# Antibody Fv designs against N-acetylglutamate synthase

The target was N-acetylglutamate synthase from Bacteroidota, possibly a single domain of it.

Target sequence: MINYNNKVFVPLSNSENGEVDLSMRFVYQQTGNIVTSTYSGGRIRAGHLIALVDEQGNLDMRYHQVNDKGEITTGICKSTPEQLPNGKIRMHEKWQWTSGDQSEGESLLEEL

Starting Fv: VH: QITLKESGPTLVKPTQTLTLTCTFSGFSLDHPEVELSWIRQPPGKALEWLASINWKGKKRYNPSLKSRLTVTKDTSKNQVVLTMTNMDPVDTATYYCARSILKILEYWGQGTLVTVSS VL: DIQMTQSPSSLSTSVGDRVTITCRASQDISNKLAWYQQKPGKAPKLLIYDASRLWSGVASRFSGSGSGTDFTFTISSLQPEDVATYFCQQTLSYPLTFGQGTKLEIK

Modelled complex:
């Protein structure tokens, strides 16, 4: 089972309808099967995610954040881990806004 | 562990259609940002990208060969198939499949040499 | 289409020497460049991506630098197992395009 506690993830890609900037960093904290992160950067003034981790390390995630227009935006995300040859983790993400236009997107994150 | 293997005929006559299958394991082509690419290399020459198909089924083709190429996937079988029509002796090459992420070819199959001659 | 030109086309040098190979893109590709190693009869292997980032499991004697149109690949101290042909590839846009290769030999 992957332990996400204190792992730092950086975005490698994100769909154009997302708010995440490629310079951002996400520090994950884990207690039991619960992963959380508080983050900011890019178009996001303040953000938070919570996820359930399964035995394969998949994350079932919900997020909410305040953007640079002062709006609260919310979404769901499914993250699937890939373990790289050096032991670092890459996260393959499919997300969907639950606010606004409810559009979908994809992203790729990699452990620093 | 990620592996890819090309299979198909090693000898094709001019004008025939080549069909190659890439069978892979250790990853899923339906995970976001995952892509499978086909590349060929004539003996002693540079690599040439042929086609890619991504996790959403989006297909991309080398423009100089687009009319001759078709790429399809079967995610349930972990397979991607390349078809190339109207083969010619100049198409003699080793054909590779590779798993790509962000256009970077991270894992390659061993390749299969296809000879086009009468 | 973005054309990639490598130099030199071949290089012969001694174990322990510093090796430098260059790659030029026909237009600005930012840092979107990868380097591959191909041993005779084998498939290419990824060494470096985004111009300077070492792929997982690749020895630290390999490095890369550059941005825009001019890129350099370096082996800091050549080892016998590094005999191969080396290729650059731009990763910016389709069609994906490659340099013609640099054949590296031990003299």
């Amino acid at each position: 089972m992957i332990n996400y506690n204190n792992k730092v993830f950086v975005p490698l890609s994100n769909s154009e309808n997302g708010e995440v900037d490629l310079s951002m960093r996400f520090v994950y904290q884990q207690t039991g099967n619960i992963v959380t992160s508080t983050y900011s950067g890019g178009r996001i003034r303040a953000g938070h995610l919570i996820a359930l981790v399964d035995e394969q390390g998949n994350l079932d995630m919900r997020y909410h954040q305040v953007n640079d227009k002062g709006e609260i935006t919310t979404g769901i995300c499914k993250s699937t881990p890939e373990q790289l040859p050096n032991g670092k983790i890459r996260m393959h993400e499919k997300w969907q806004w639950t606010s606004g236009d409810q559009s979908e997107g994809e992203s790729l994150l990699e452990e620093l | 562990q990620i592996t890819l293997k090309e299979s198909g005929p090693t000898l094709v006559k001019p004008t025939q259609t080549l069909t190659l299958t890439c069978t892979f394991s250790g990853f899923s082509l339906d995970h976001p940002e995952v892509e499978l690419s086909w590349i060929r290399q004539p003996p002693g020459k540079a690599l040439e990208w042929l086609a890619s198909i991504n996790w959403k089924g989006k297909k991309r083709y080398n423009p100089s060969l687009k009319s001759r190429l078709t790429v399809t996937k079967d995610t349930s079988k972990n397979q991607v198939v390349l078809t190339m029509t109207n083969m010619d002796p100049v198409d003699t090459a080793t054909y590779y499949c590779a798993r790509s992420i962000l256009k970077i070819l991270e894992y390659w199959g061993q390749g299969t040499l296809v000879t086009v001659s009468s | 289409d973005i054309q990639m030109t490598q130099s030199p086309s071949s290089l012969s040098t001694s174990v322990g020497d510093r090796v430098t190979i260059t790659c030029r893109a026909s237009q600005d590709i930012s840092n979107k460049l990868a380097w591959y190693q191909q041993k005779p009869g084998k498939a290419p292997k990824l060494l470096i991506y985004d111009a300077s980032r070492l792929w997982s499991g690749v020895a630290s004697r390999f490095s890369g630098s550059g941005s825009g149109t001019d890129f350099t690949f370096t082996i800091s101290s050549l080892q016998p197992e590094d005999v191969a042909t080396y290729f650059c590839q731009q990763t910016l846009s389709y069609p994906l395009t490659f340099g013609q290769g640099t054949k590296l030999e031990i003299k």

The site lay mainly on strands, where target Leu12, His92 and Leu108 sat among the charged Glu82, Arg90, Lys94, Glu106 and Glu110. A loop contributed Pro85 and Asn86.

Binder residues are marked HC (heavy chain) or LC (light chain) and numbered sequentially along each chain. None of these binders was made or assayed; structures and outcomes alike were computed. Each variant was compared with the parent sequence, the best design up to that point.

## CDR-H1 and the target strands

The first variant combined HC Glu33→Tyr with HC Tyr107→Asn. The glutamate had rested against target Leu108, while the tyrosine had grazed target Glu82 and Pro85. With both edits adopted, the target was predicted to be held far more tightly, and this became the parent sequence.

HC Tyr33 lay across target Ser13, Glu106, Ser107 and Leu108, hydrogen bonding to Ser13 and the Glu106 backbone. HC Asn107 made no lasting contact. Replacing an acid near target Glu106 with a broad aromatic ring probably helped, although the edits were not tried separately.

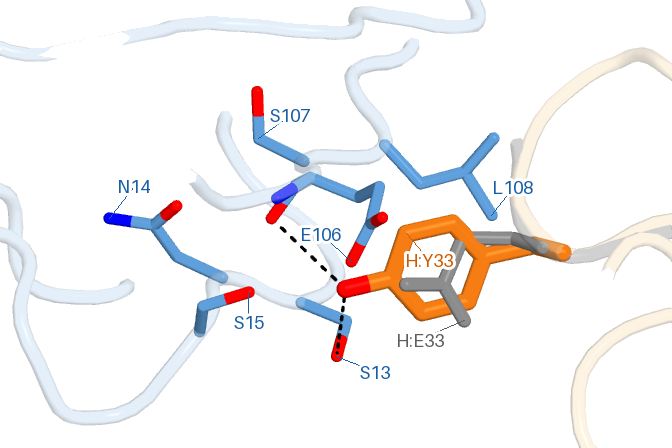
HC Glu33→Tyr, with the old side chain gray, the new one orange, and target Ser13 to Ser15 and Glu106 to Leu108 blue. Here and below, any dashes link polar atoms that lie close in one sampled model; the text goes by what most predictions agree on, which may be fewer bonds.

HC Pro32→Ser was then paired with HC Tyr33→Phe, which removed that tyrosine's hydroxyl. The proline had contacted target His92, Glu93, Lys94 and Glu106, with a backbone hydrogen bond to His92. The computed verdict was a roughly equivalent binder, and the parent sequence stayed.

Serine kept the His92 bond and traded some packing for hydrogen bonds to the target backbone at Glu93 and Ser107. Phenylalanine covered the same residues as tyrosine without its hydrogen bonds. The ring may matter more than the hydroxyl, unless serine's new bonds masked a loss.

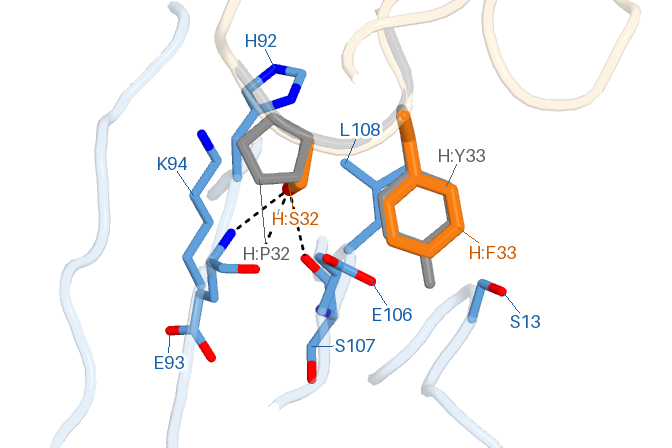
HC Pro32→Ser and HC Tyr33→Phe beside target Ser13, His92 to Lys94 and Glu106 to Leu108.

## The light-chain edge and neighboring CDR-H3

LC Tyr49→Ile changed a framework residue that had only brushed target Glu110. This variant was expected to bind less tightly than the parent sequence and was dropped. Isoleucine made no steady target contact, although LC Arg53 gained a salt bridge to target Glu110. The contacts did not explain the loss.

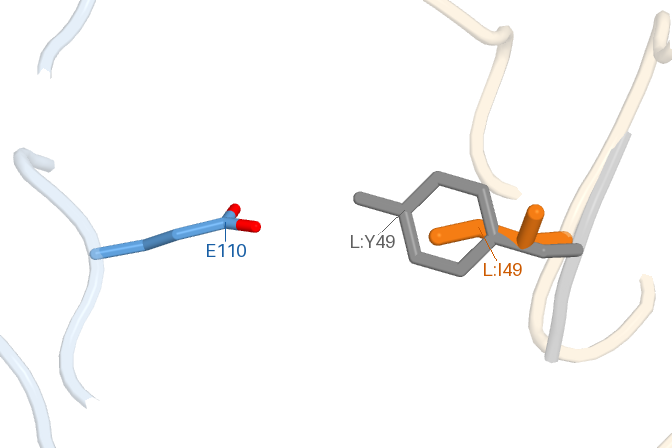
LC Tyr49→Ile near target Glu110.

HC Ile101→Trp came with LC Ser56→Met. The isoleucine had leaned on target Arg90, and the serine had met target Pro85 and Asn86, hydrogen bonding to the latter. The predicted outcome against the parent sequence was a large loss, so neither edit was kept. The complex could not be modelled reliably. Tryptophan may have been too bulky beside target Arg90, but the methionine could also have contributed.

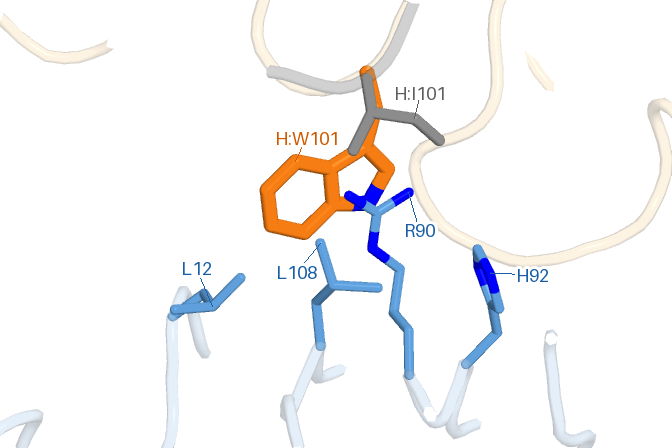
HC Ile101→Trp, laid onto the parent pose, with target Leu12, Arg90, His92 and Leu108.

## CDR-H2, CDR-H3 and the target's charged residues

HC Lys56→Asn replaced a CDR-H2 residue that had formed a salt bridge with target Glu106. Under this edit, modelled binding was essentially unaffected, and the parent sequence stood. Asparagine scarcely reached that glutamate, but HC Trp55 gained a hydrogen bond to it and HC Leu102 settled against target Leu12. The bridge therefore seemed replaceable.

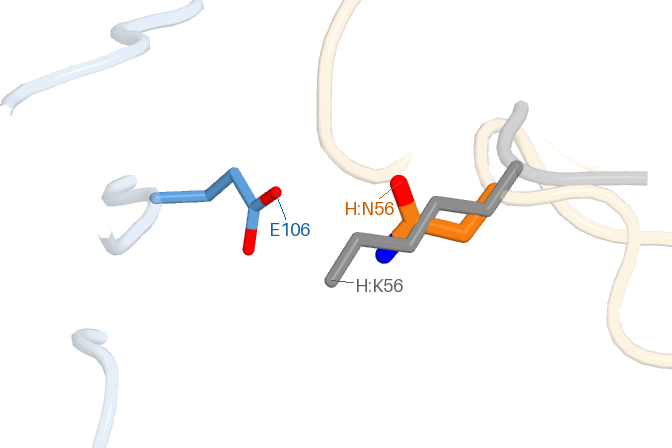
HC Lys56→Asn beside target Glu106.

HC Val34→Trp was combined with HC Arg99→Glu. The valine had lightly touched target His92, while the arginine had bridged to target Glu82 close to the like-charged target Arg90. With these edits, the target was expected to be held far more weakly, and both were discarded. No dependable pose emerged. An acid facing target Glu82 could turn attraction into repulsion, and tryptophan might have distorted CDR-H1.

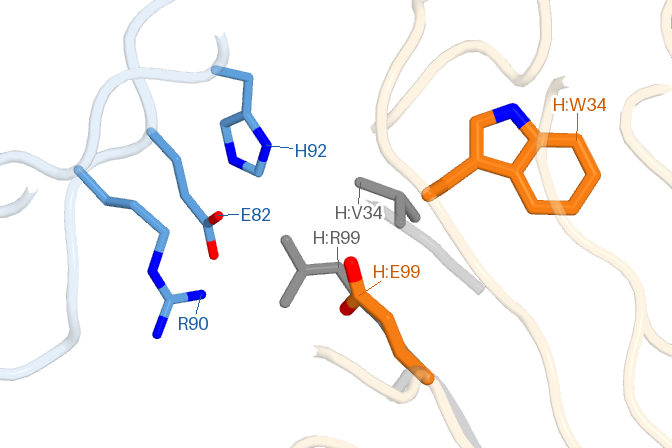
HC Arg99→Glu and HC Val34→Trp, laid onto the parent pose, with target Glu82, Arg90 and His92.

The next variant carried HC Glu106→Asp and LC Ser56→Glu. HC Glu106 had formed a salt bridge with target Arg90 near target Glu82, and the serine had sat against the target's Pro85–Asn86 loop. The predicted verdict was a severely impaired binder, which was not retained. Its placement on the target was uncertain. Aspartate might have fallen short of target Arg90, or the added light-chain charge might have suited the loop poorly.

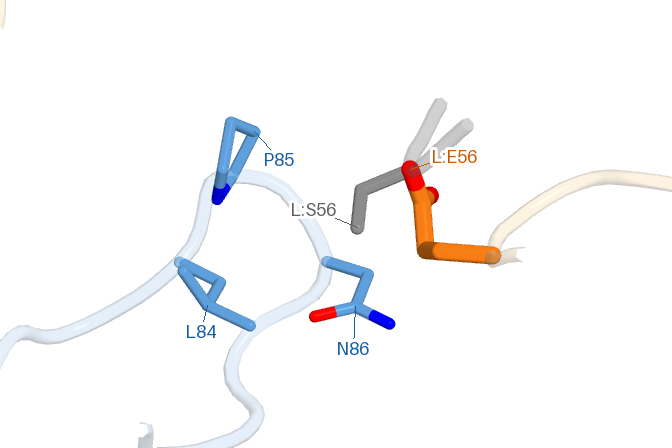
LC Ser56→Glu beside target Leu84, Pro85 and Asn86.

HC Trp55→Asn removed a ring that had lain against target Glu106. The variant was predicted to bind about as well as the parent sequence, which remained in place. Asparagine hydrogen bonded to that glutamate, HC Lys56 packed against it, and HC Tyr33 gained a bond to the backbone of target Asn14. Polar contacts could apparently stand in for the large ring.

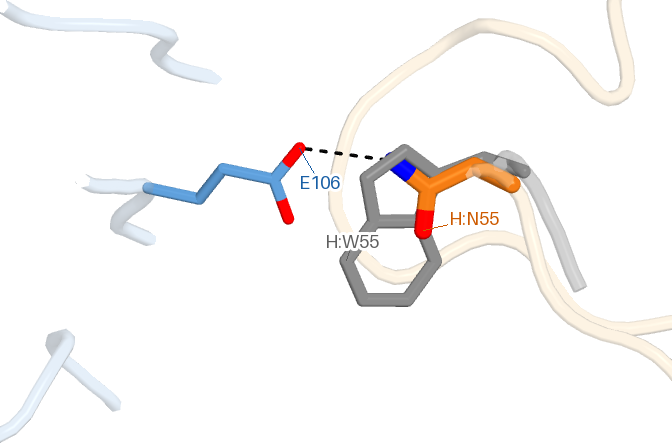
HC Trp55→Asn beside target Glu106.

HC Arg99→Tyr and LC Ser56→Leu replaced, respectively, the salt-bridge partner of target Glu82 and the hydrogen-bond partner of target Asn86. Relative to the parent sequence, the computed outcome was a loss, and the pair was set aside. Tyrosine touched and hydrogen bonded to target Glu82, while leucine covered target Leu84, Pro85 and Asn86. The extra packing probably failed to repay the lost charge pairing, the lost loop hydrogen bond, or both.

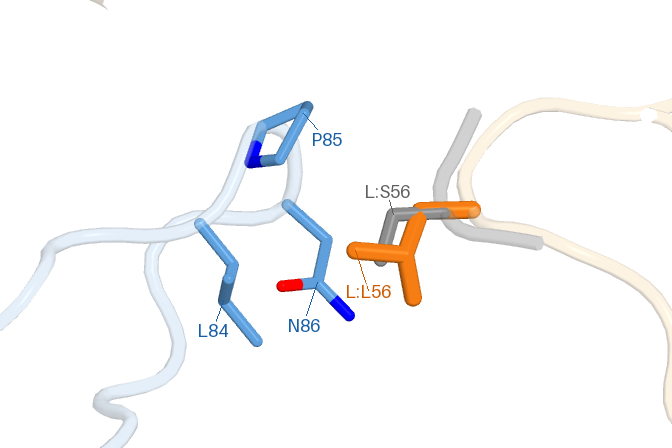
LC Ser56→Leu beside target Leu84, Pro85 and Asn86.

HC His31→Thr accompanied HC Arg99→Lys. The histidine had contacted target Thr80 and His92, and the arginine had paired with target Glu82. Under these edits, predicted binding was far worse, and neither went forward.

Lysine preserved the salt bridge, threonine touched only target His92, and HC Pro32 lost its packing against that histidine. A positive charge alone may not reproduce arginine's broad hydrogen-bonding group, or the β-branched threonine may have shifted CDR-H1.

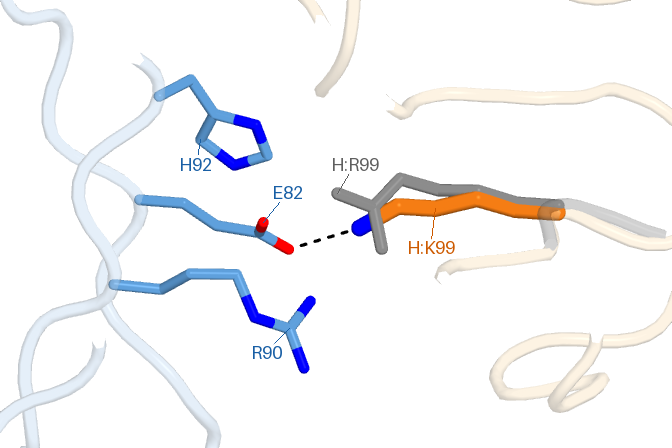
HC Arg99→Lys with target Glu82, Arg90 and His92.

HC Arg99→Leu and HC Ile101→Thr altered the residues facing target Glu82 and Arg90, respectively. With both in place, the target was predicted to be held much more weakly, so the parent sequence was kept. There was no trustworthy pose to inspect. Leucine cannot form a salt bridge and threonine offers less nonpolar surface than isoleucine, so either could have been responsible.

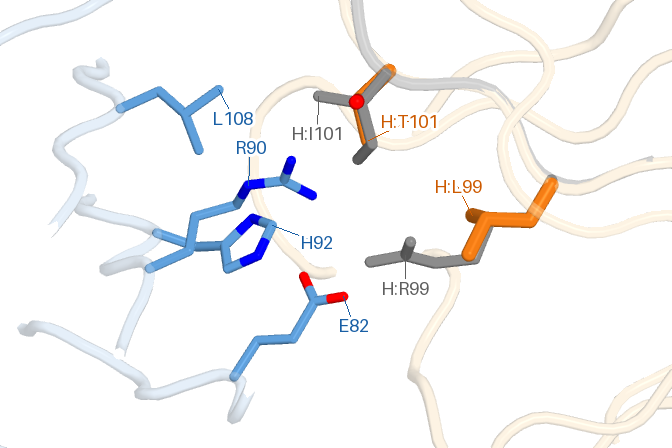
HC Ile101→Thr and HC Arg99→Leu, laid onto the parent pose, with target Glu82, Arg90, His92 and Leu108.

HC Glu106→Ile, made alone, removed the acid that lay near target Glu82 and paired with target Arg90. The computed verdict was a greatly impaired binder, and the edit was rejected. No reliable binding arrangement was found. The attraction to target Arg90 likely outweighed any repulsion from Glu82, although isoleucine might also have reshaped CDR-H3.

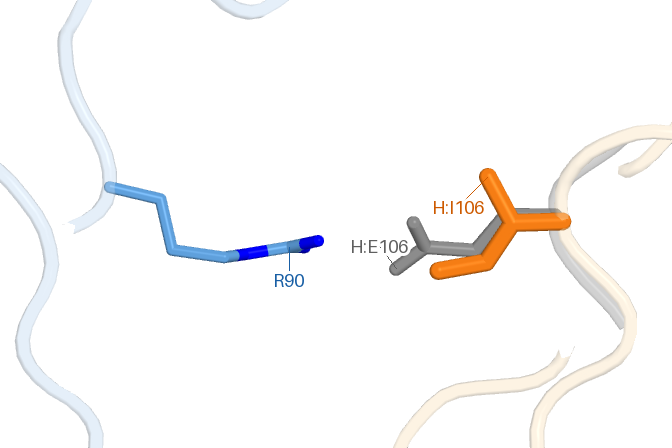
HC Glu106→Ile, laid onto the parent pose, with target Arg90.

## CDR-H1 at target His92

HC Pro32→His changed the residue nestled against target His92, Glu93, Lys94 and Glu106. The variant was expected to bind far less tightly than the parent sequence and was abandoned. It could not be placed with confidence. Since serine had been tolerated here alongside HC Phe33, histidine's bulk was a likelier cause than the loss of proline's rigidity.

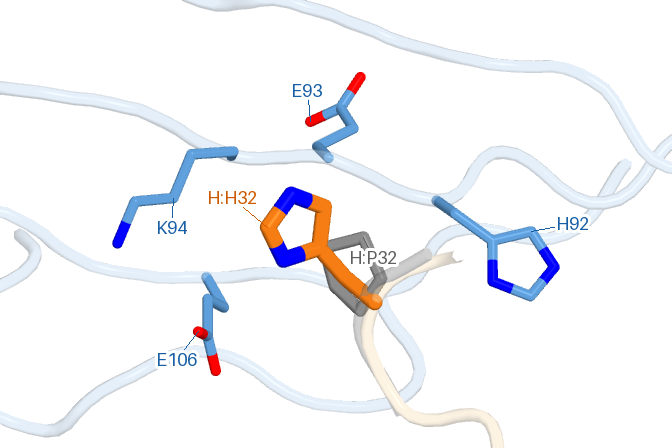
HC Pro32→His with target His92, Glu93, Lys94 and Glu106.

HC His31→Met replaced the ring that had rested on target Thr80 and His92. The predicted outcome was a gain, and this variant became the parent sequence. Methionine contacted only target His92, so added contacts did not account for the result. Its flexible, nonpolar side chain may simply have fitted that ring better.

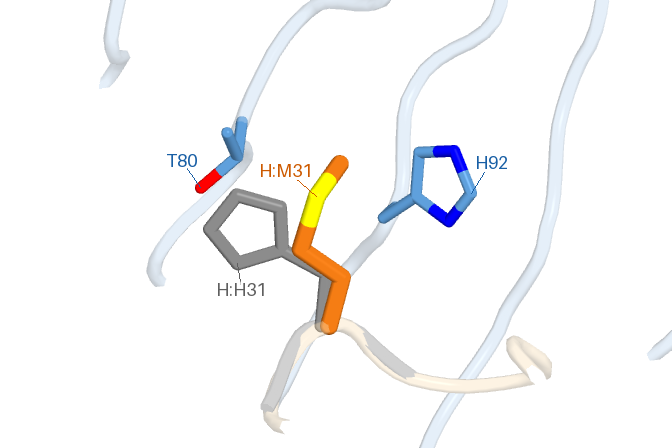
HC His31→Met beside target Thr80 and His92.

## The margin of CDR-H3

HC Ile104→Asn was paired with HC Asn107→Tyr, a return to the starting residue. Neither outgoing side chain had made steady target contact. Under these edits, modelled binding was about the same, and they were not adopted. HC Asn104 made no lasting contact either, and HC Tyr107 just skimmed target Glu82 and Pro85. Both positions seemed peripheral, which pointed to HC Tyr33 as the source of the first gain without isolating it.

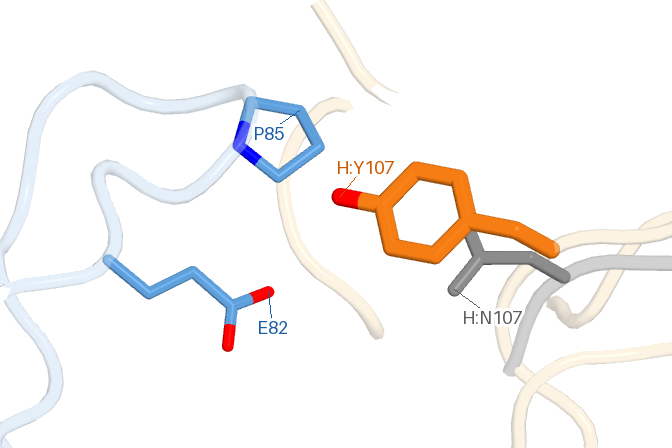
HC Asn107→Tyr near target Glu82 and Pro85.

## The whole interface

The best design carried HC His31→Met, HC Glu33→Tyr and HC Tyr107→Asn. It was predicted to bind far better than the starting Fv, with a confidently modelled interface.

Final Fv: VH: QITLKESGPTLVKPTQTLTLTCTFSGFSLDMPYVELSWIRQPPGKALEWLASINWKGKKRYNPSLKSRLTVTKDTSKNQVVLTMTNMDPVDTATYYCARSILKILENWGQGTLVTVSS VL: DIQMTQSPSSLSTSVGDRVTITCRASQDISNKLAWYQQKPGKAPKLLIYDASRLWSGVASRFSGSGSGTDFTFTISSLQPEDVATYFCQQTLSYPLTFGQGTKLEIK

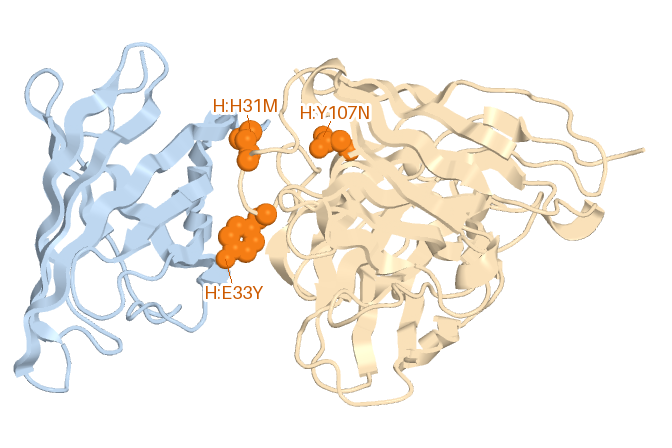
The final complex, with the target pale blue, the binder pale orange and side chains that differ from the start as orange spheres.

In CDR-H1, the predictions favored methionine at HC 31 against target His92, a compact residue at HC 32, and an aromatic ring at HC 33 spanning target Ser13 and Glu106 to Leu108. In CDR-H3, they favored complementary charges, HC Arg99 for target Glu82 and HC Glu106 for target Arg90, with HC Ile101 packed alongside. LC Ser56 appeared to suit the target loop. Evidence for HC 33, 99 and 101 and LC 56 came only from paired edits.

HC 55 and 56 each tolerated asparagine. The predictions argued against bulk at HC 32 and against isoleucine in place of HC Glu106 or LC Tyr49, despite that tyrosine's slight contact. Less directly, they disfavored replacing HC Arg99, enlarging LC Ser56, or putting tryptophan at HC 34 or 101.